User: The target is a BLUF domain-containing protein from Caulobacteraceae.

Target sequence: MLYRVVFVSEMIGGANNTTQSLAEILGASERNNRRDEIGSAMLFHEGEAAQVIEGARADLDRLMSRLWKDPRHHNIRVLDDRPVMQRRMREPARLCALSDRQAADILRGRRLSDLSSAGLEKLLSCEHVRMAA

Starting nanobody, numbered sequentially along the chain: QVQLVETGGGLVQPGGSLRLSCTASGWLSIYQLMNWVRQAPGKGLEWLSSIRGFDDTITYADSVKGRFTISRDNAKNTLYLQMNSLQPDDTAVYFCARGNTYYPGDENTYWGQGTQVTVSS

In silico complex, binder last:
Amino acid sequence: MLYRVVFVSEMIGGANNTTQSLAEILGASERNNRRDEIGSAMLFHEGEAAQVIEGARADLDRLMSRLWKDPRHHNIRVLDDRPVMQRRMREPARLCALSDRQAADILRGRRLSDLSSAGLEKLLSCEHVRMAA
Amino acid sequence: QVQLVETGGGLVQPGGSLRLSCTASGWLSIYQLMNWVRQAPGKGLEWLSSIRGFDDTITYADSVKGRFTISRDNAKNTLYLQMNSLQPDDTAVYFCARGNTYYPGDENTYWGQGTQVTVSS
Repeated sequence: MLYRVVFVSEMIGGANNTTQSLAEILGASERNNRRDEIGSAMLFHEGEAAQVIEGARADLDRLMSRLWKDPRHHNIRVLDDRPVMQRRMREPARLCALSDRQAADILRGRRLSDLSSAGLEKLLSCEHVRMAA
Repeated sequence: QVQLVETGGGLVQPGGSLRLSCTASGWLSIYQLMNWVRQAPGKGLEWLSSIRGFDDTITYADSVKGRFTISRDNAKNTLYLQMNSLQPDDTAVYFCARGNTYYPGDENTYWGQGTQVTVSS
């Protein structure tokens, strides 16, 4: 059975400010997620990370176990965790980014953690958010 | 969607005990916080306790520490609140809620309909 989990977290210190830290997160995530057939999308904005992950229960539980132990993430808040009938997250580690204009238009001064789970899922699923370079 | 139903409320004498149950009709994630919240007559919502099954996070409001115990049974998709040493000031409607909220308008929070607890002689 396929599950989809939507969560937000806070990035701690040095983990939130370098291209190397993001590349390490993406590299490990991509390799592990490809192996486990996990689809995922991520968005970083103003010290927060929003993520959608999708896969089999056991594989998602292993991923969540690693994330809870990762010192680069803080205050993980799961907004939704449900069974789904159709895969929407097809890439193992899609990194999304908001331009300043997109952030102003979409967030309107809110933090990622202020959005609903449905809003975050749509943001990370829709093509209106450009893939990060 | 998860639907939450509270049971186990009723009339109890001061110093008595009650055990509340909250049963989920759908999938109940171990990664999301489950909460007990109450509303006394004419008062606002008061958060009491939270539990997250994944990392065994348990927290209590100071007003109930040592008297109330939150627990969950994952096999039954059920949340519990054991309430001991009940006082008249514990009289309220008790709600279970799934989510990170302290107010009822949050789209990411799911609420039960509540169960009445009355502490009186």

Expert: All the structures and binding outcomes here come from prediction rather than measurement.

User: Should I expect R52G in the nanobody to boost binding?

Expert: No, expect a decline. In the starting template, R52 of CDR2 rests against the target's W68. Glycine has no side chain to cover that ring, which may explain the loss, though the design cannot be placed reliably on the target.

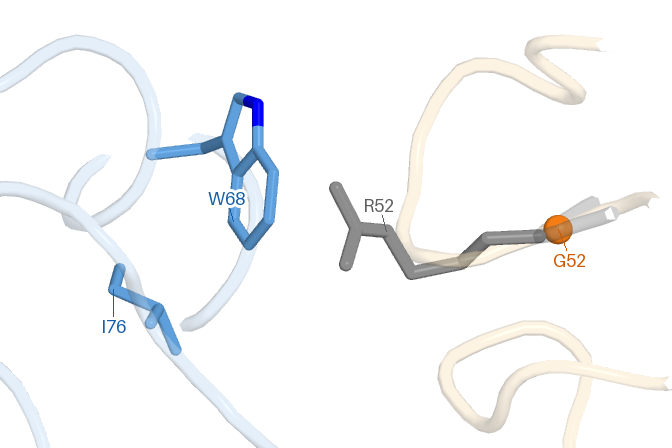
R52G near target W68 and I76, with the old side chain in gray, the new residue in orange and target residues in blue. In every panel, a dashed line is a polar contact in that particular model; the text goes by what most predictions agree on, which may be fewer bonds.

User: Does binding get worse or better with F54L+N100G?

Expert: Worse, most likely. The template's F54 in CDR2 lies against the target's helical S65 and W68, while N100 in CDR3 meets target R77. Both side chains shrink, but the new pose is uncertain and neither mutation can be blamed alone.

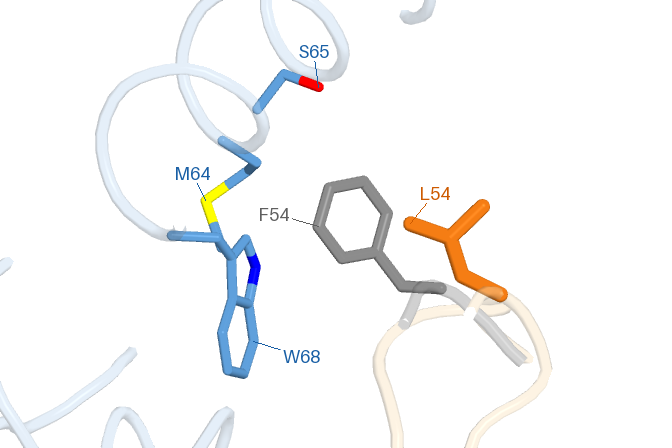
F54L laid onto the template's pose, beside target M64, S65 and W68.

User: What is your best estimate: does Y31L strengthen, weaken or preserve binding?

Expert: Weakens it greatly, by this estimate. Y31 in CDR1 hydrogen-bonds to target D61 and nestles against M64 and V78. No dependable pose emerges with leucine, which is hydrophobic but lacks the ring and hydroxyl that seem to suit this partly polar patch.

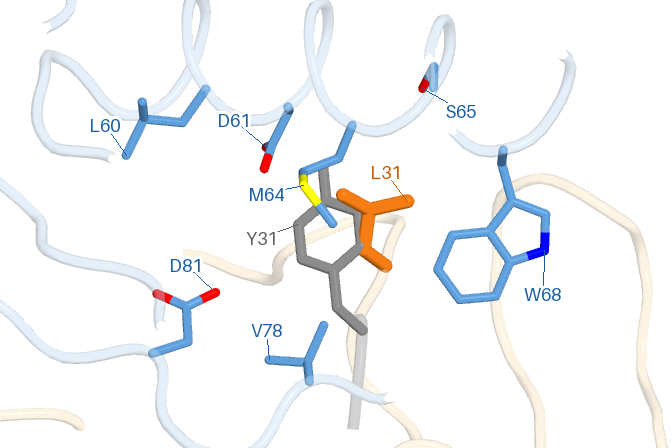
Y31L among target D61, M64, W68 and V78.

User: Should I expect a boost from Y31V+Q32L+R98N?

Expert: No, a decline is likely. Besides losing Y31, the design gives up the Q32 amide that hydrogen-bonds to the target's backbone at V78 and L79. R98 in CDR3 only grazes target D80 in the template. The new contacts are unresolved, and the three effects cannot be separated.

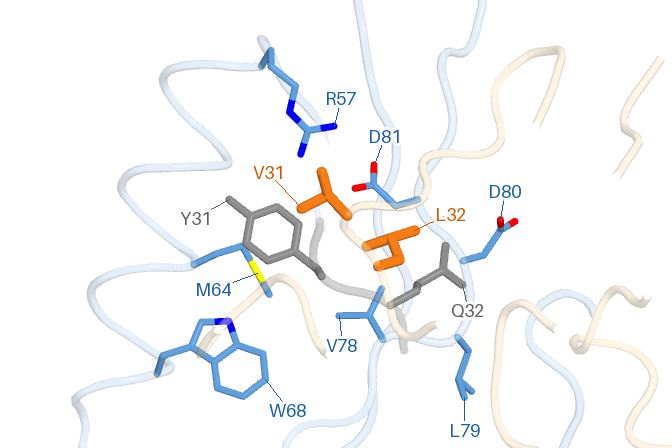
Y31V+Q32L laid onto the template's pose, near target M64, V78 and L79.

User: Is binding worse or better with N108G?

Expert: Worse, most likely. N108 in CDR3 touches target L79 and S116 and hydrogen-bonds to the backbone of L115 and S117. The design's placement is unclear, but losing the amide plausibly loosens the hold on this stretch.

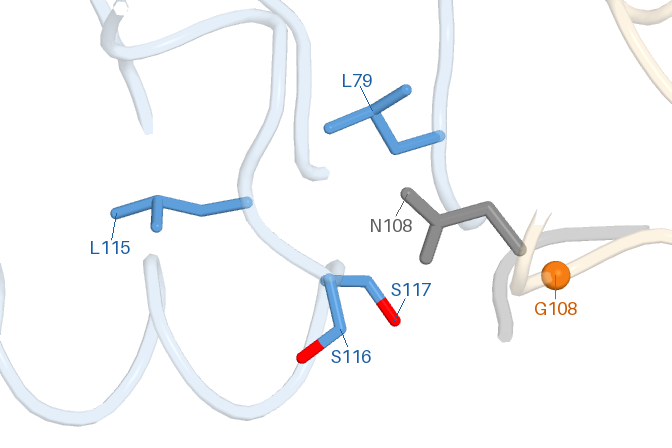
N108G beside target L79, L115, S116 and S117.

User: Would you estimate that F54I strengthens, weakens or preserves binding?

Expert: Roughly preserves it, by this estimate. Isoleucine keeps the contact with target W68 and loses the one with S65, while the binder's D55 gains a hydrogen bond to W68. An aromatic ring therefore seems optional at 54. The template stays unchanged.

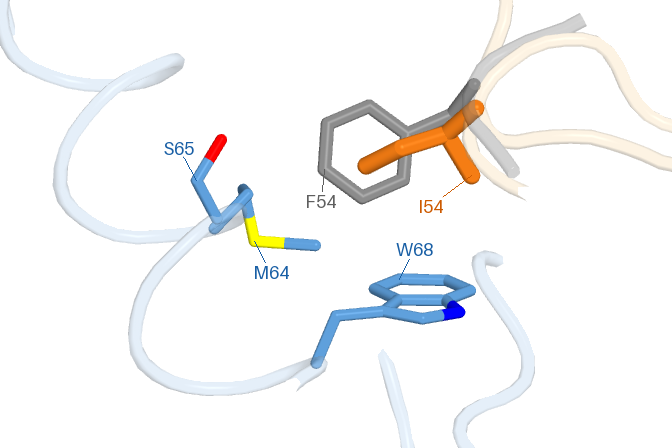
F54I beside target M64, S65 and W68.

User: Is Q32A+R52Y likely to boost binding?

Expert: No, expect a steep decline. Alanine cannot make Q32's hydrogen bonds to the target strand at V78 and L79, and tyrosine replaces the flexible, charged R52 beside target W68. Either could matter, and there is no trustworthy pose to help decide.

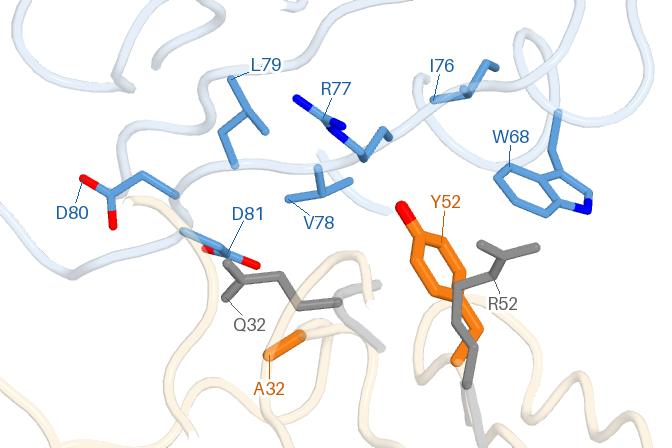
Q32A+R52Y with target W68, V78 and L79.

User: Can you tell me whether W27F makes binding worse or better?

Expert: Much worse, most likely. W27 in CDR1 sits against target Y3, R57 and P83. Phenylalanine is still aromatic, but it is smaller and has no hydrogen-bond donor. Those differences are only possible reasons, since its position cannot be modelled with confidence.

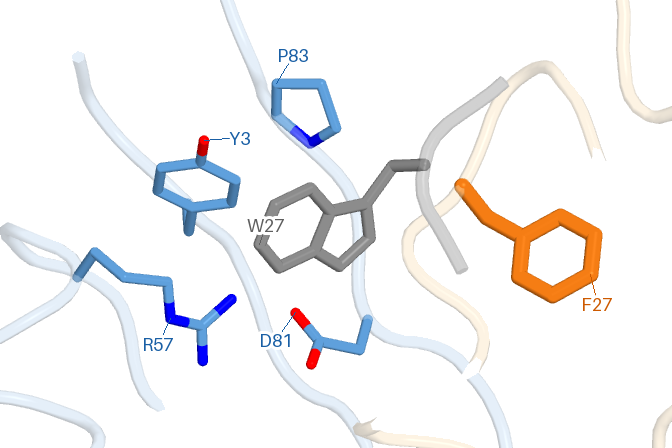
W27F laid onto the template's pose, near target Y3, R57, D81 and P83.

User: By your estimate, does Q32F+Y102Q+Y103D strengthen, weaken or preserve binding?

Expert: Strengthens it greatly, by this estimate. Neither CDR3 tyrosine has a steady partner in the template. Now Q102 lies along target N75, I76 and R77 and hydrogen-bonds to the I76 backbone, while D103 forms a salt bridge with R77. F32 gives up glutamine's hydrogen bonds but stays against the hydrophobic target V78.

The binder's T101 also gains contacts with target W68 and R77 and a hydrogen bond to the V78 backbone. In exchange, binder N100 leaves R77, E107 leaves S116, and N108 loses its bond to L115. Closer CDR3 engagement may explain the gain, but no mutation is isolated. All three carry forward in the new template.

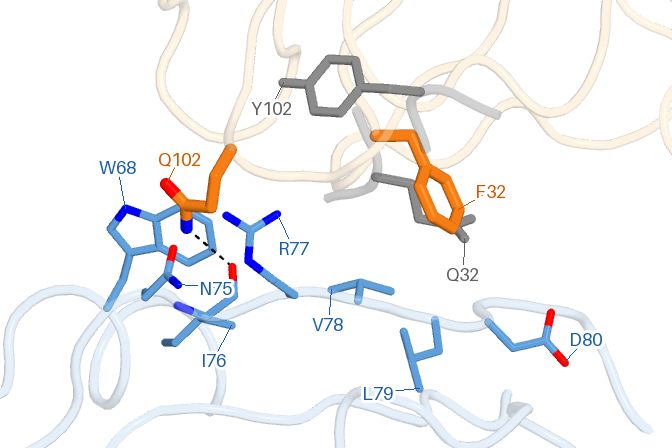
Q32F+Y102Q with target N75, I76, R77 and V78.

User: Should I expect W27Y to boost binding on this template?

Expert: Yes, a boost is likely. Here W27 touches target Y3 and R57. Tyrosine keeps Y3, reaches D81 and P83, and hydrogen-bonds to R57. Given the phenylalanine result, the site may prefer a ring bearing a polar group.

Elsewhere, binder F32 gains target D80 and D81, and R98 hydrogen-bonds to the L79 backbone, while T101 loses its recently gained contacts. Y27 joins the template.

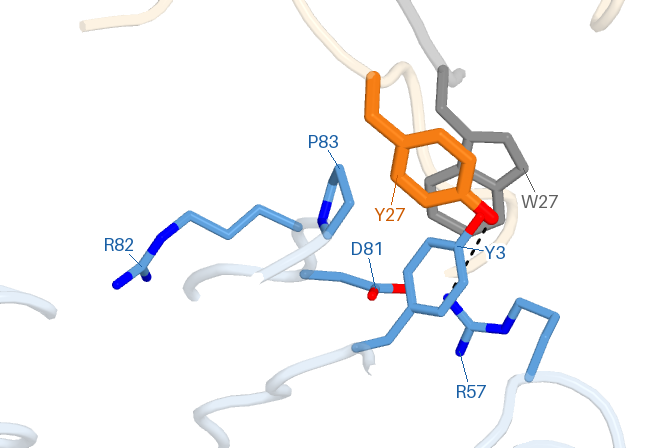
W27Y among target Y3, R57, D81 and P83.

User: Does binding get worse or better with F32R+N108Q?

Expert: Far worse, most likely. Arginine replaces a ring lying across target V78, D80 and D81, and glutamine lengthens the side chain that bonds to the backbone of target L115 and S117. Either may spoil a close fit, although the design yields no reliable pose to show it.

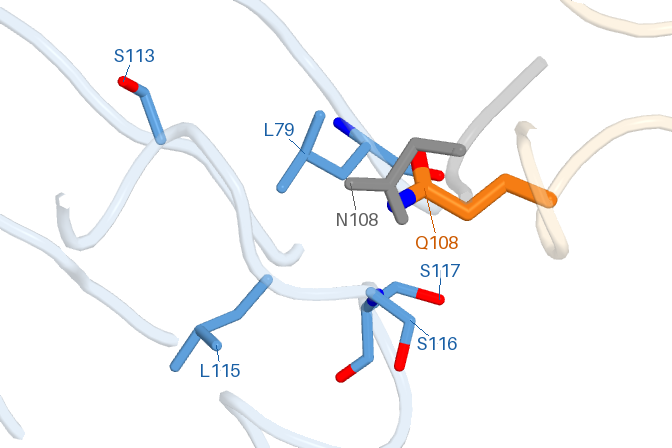
N108Q near target L79, L115, S116 and S117.

User: What is your estimate for Y27D+R98Y+D106R: stronger, weaker or preserved binding?

Expert: Much weaker, by this estimate. The template's Y27 fits beside target Y3 and R57, R98 bonds to the L79 backbone, and D106 in CDR3 forms a salt bridge with R77. None of their replacements holds a steady contact.

The pose shifts, with binder F32 trading target D81 for L79 and N108 losing L79 and L115. Repulsion could contribute, since the mutations put an acid near target D81 and a base near target R77.

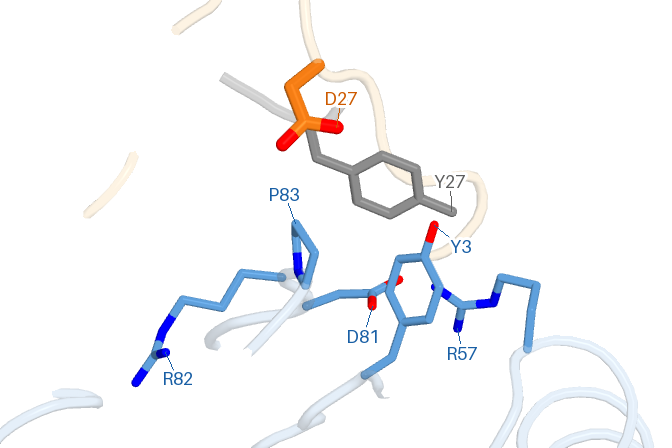
Y27D with target Y3, R57, D81 and P83.

User: Should I expect D55P+E107P to boost binding?

Expert: Yes, a boost is likely. The template's D55 in CDR2 and E107 in CDR3 only brush target W68 and S116, respectively, whereas the prolines settle against them. Binder R52 loses its W68 contact. Proline's compact ring may fit these surfaces while stiffening the loops, though the credit belongs to the pair. Both enter the template.

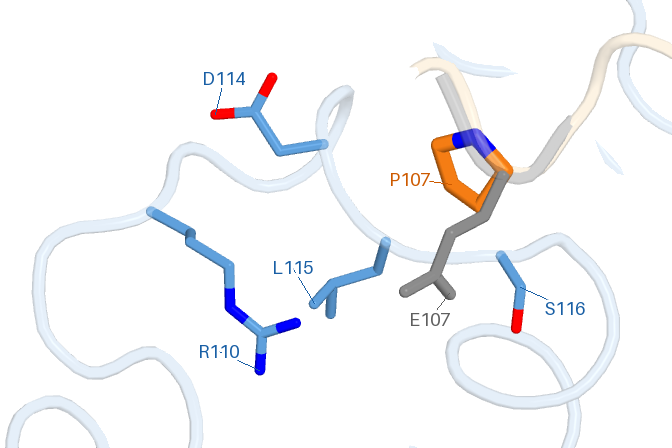
E107P near target R110, D114, L115 and S116.

User: Is binding worse or better with Y27W?

Expert: Most likely neither. Tryptophan touches target Y3, R57 and D81, without tyrosine's hydrogen bond to R57 or its P83 contact. The contacts do not explain why tyrosine's earlier advantage disappears in this background. The template keeps Y27.

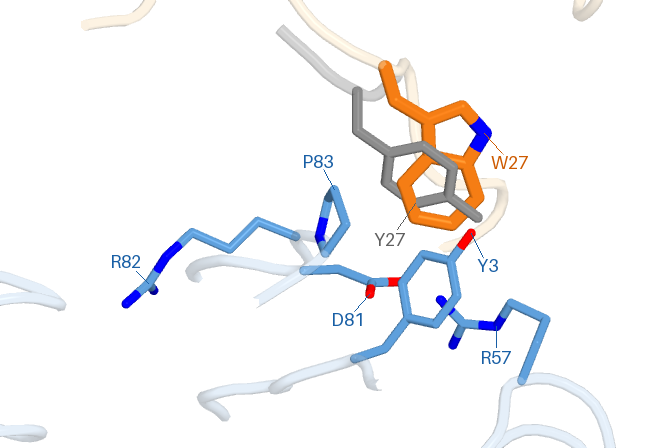
Y27W among target Y3, R57, D81 and P83.

User: Could you estimate whether P55W strengthens, weakens or preserves binding?

Expert: Weakens, by this estimate. Tryptophan still meets target W68, but the binder's F54 loses that contact and R98 loses a salt bridge with target D80. The larger ring may disturb the surrounding fit, and P55 stays.

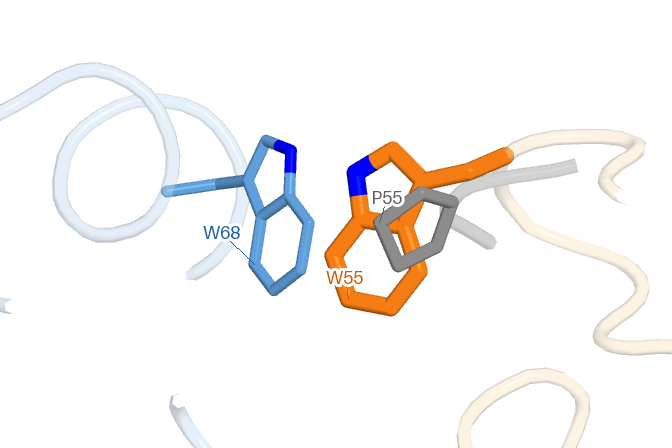
P55W beside target W68.

User: Which design comes out best overall?

Expert: The one carrying W27Y+Q32F+D55P+Y102Q+Y103D+E107P. It is predicted to bind far better than the start, with a confidently modelled interface.

Its sequence: QVQLVETGGGLVQPGGSLRLSCTASGYLSIYFLMNWVRQAPGKGLEWLSSIRGFPDTITYADSVKGRFTISRDNAKNTLYLQMNSLQPDDTAVYFCARGNTQDPGDPNTYWGQGTQVTVSS

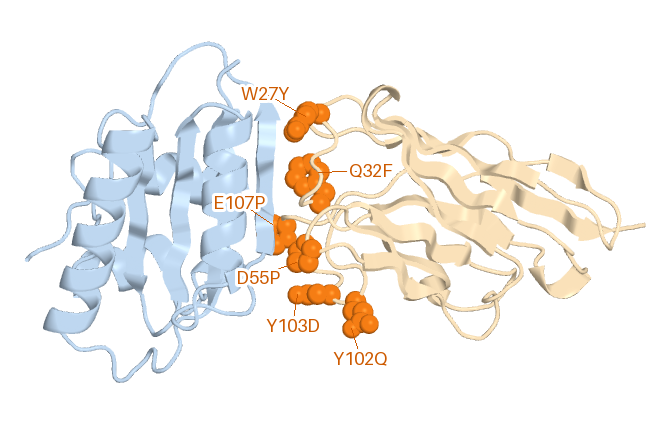
The whole final complex, with the target in pale blue, the binder in pale orange and side chains that differ from the start as orange spheres.

User: What does this target want from a binder?

Expert: The predictions favor an aromatic CDR1. Position 27 suits tyrosine or tryptophan against target Y3 and R57. Y31 combines a hydrogen bond to target D61 with hydrophobic contact at M64, W68 and V78. F32 covers the target strand at V78, D80 and D81, and S29 adds a hydrogen bond to D81.

In CDR2, they favor moderately sized hydrophobic side chains around target W68: phenylalanine or isoleucine at 54, and proline at 55. In CDR3, they favor complementary charges, with R98 facing target D80 and D106 facing target R77, plus P107 against target S116 and the short N108 amide bonding to the nearby backbone. Q102 and D103 arrive with F32 in a large predicted gain, but neither is among the final design's steady contacts.

The predictions argue against phenylalanine at 27, leucine at 31, tryptophan at 55 and glycine at 52 or 108. F32R+N108Q and Y27D+R98Y+D106R are also best avoided, though that evidence applies only to the combinations.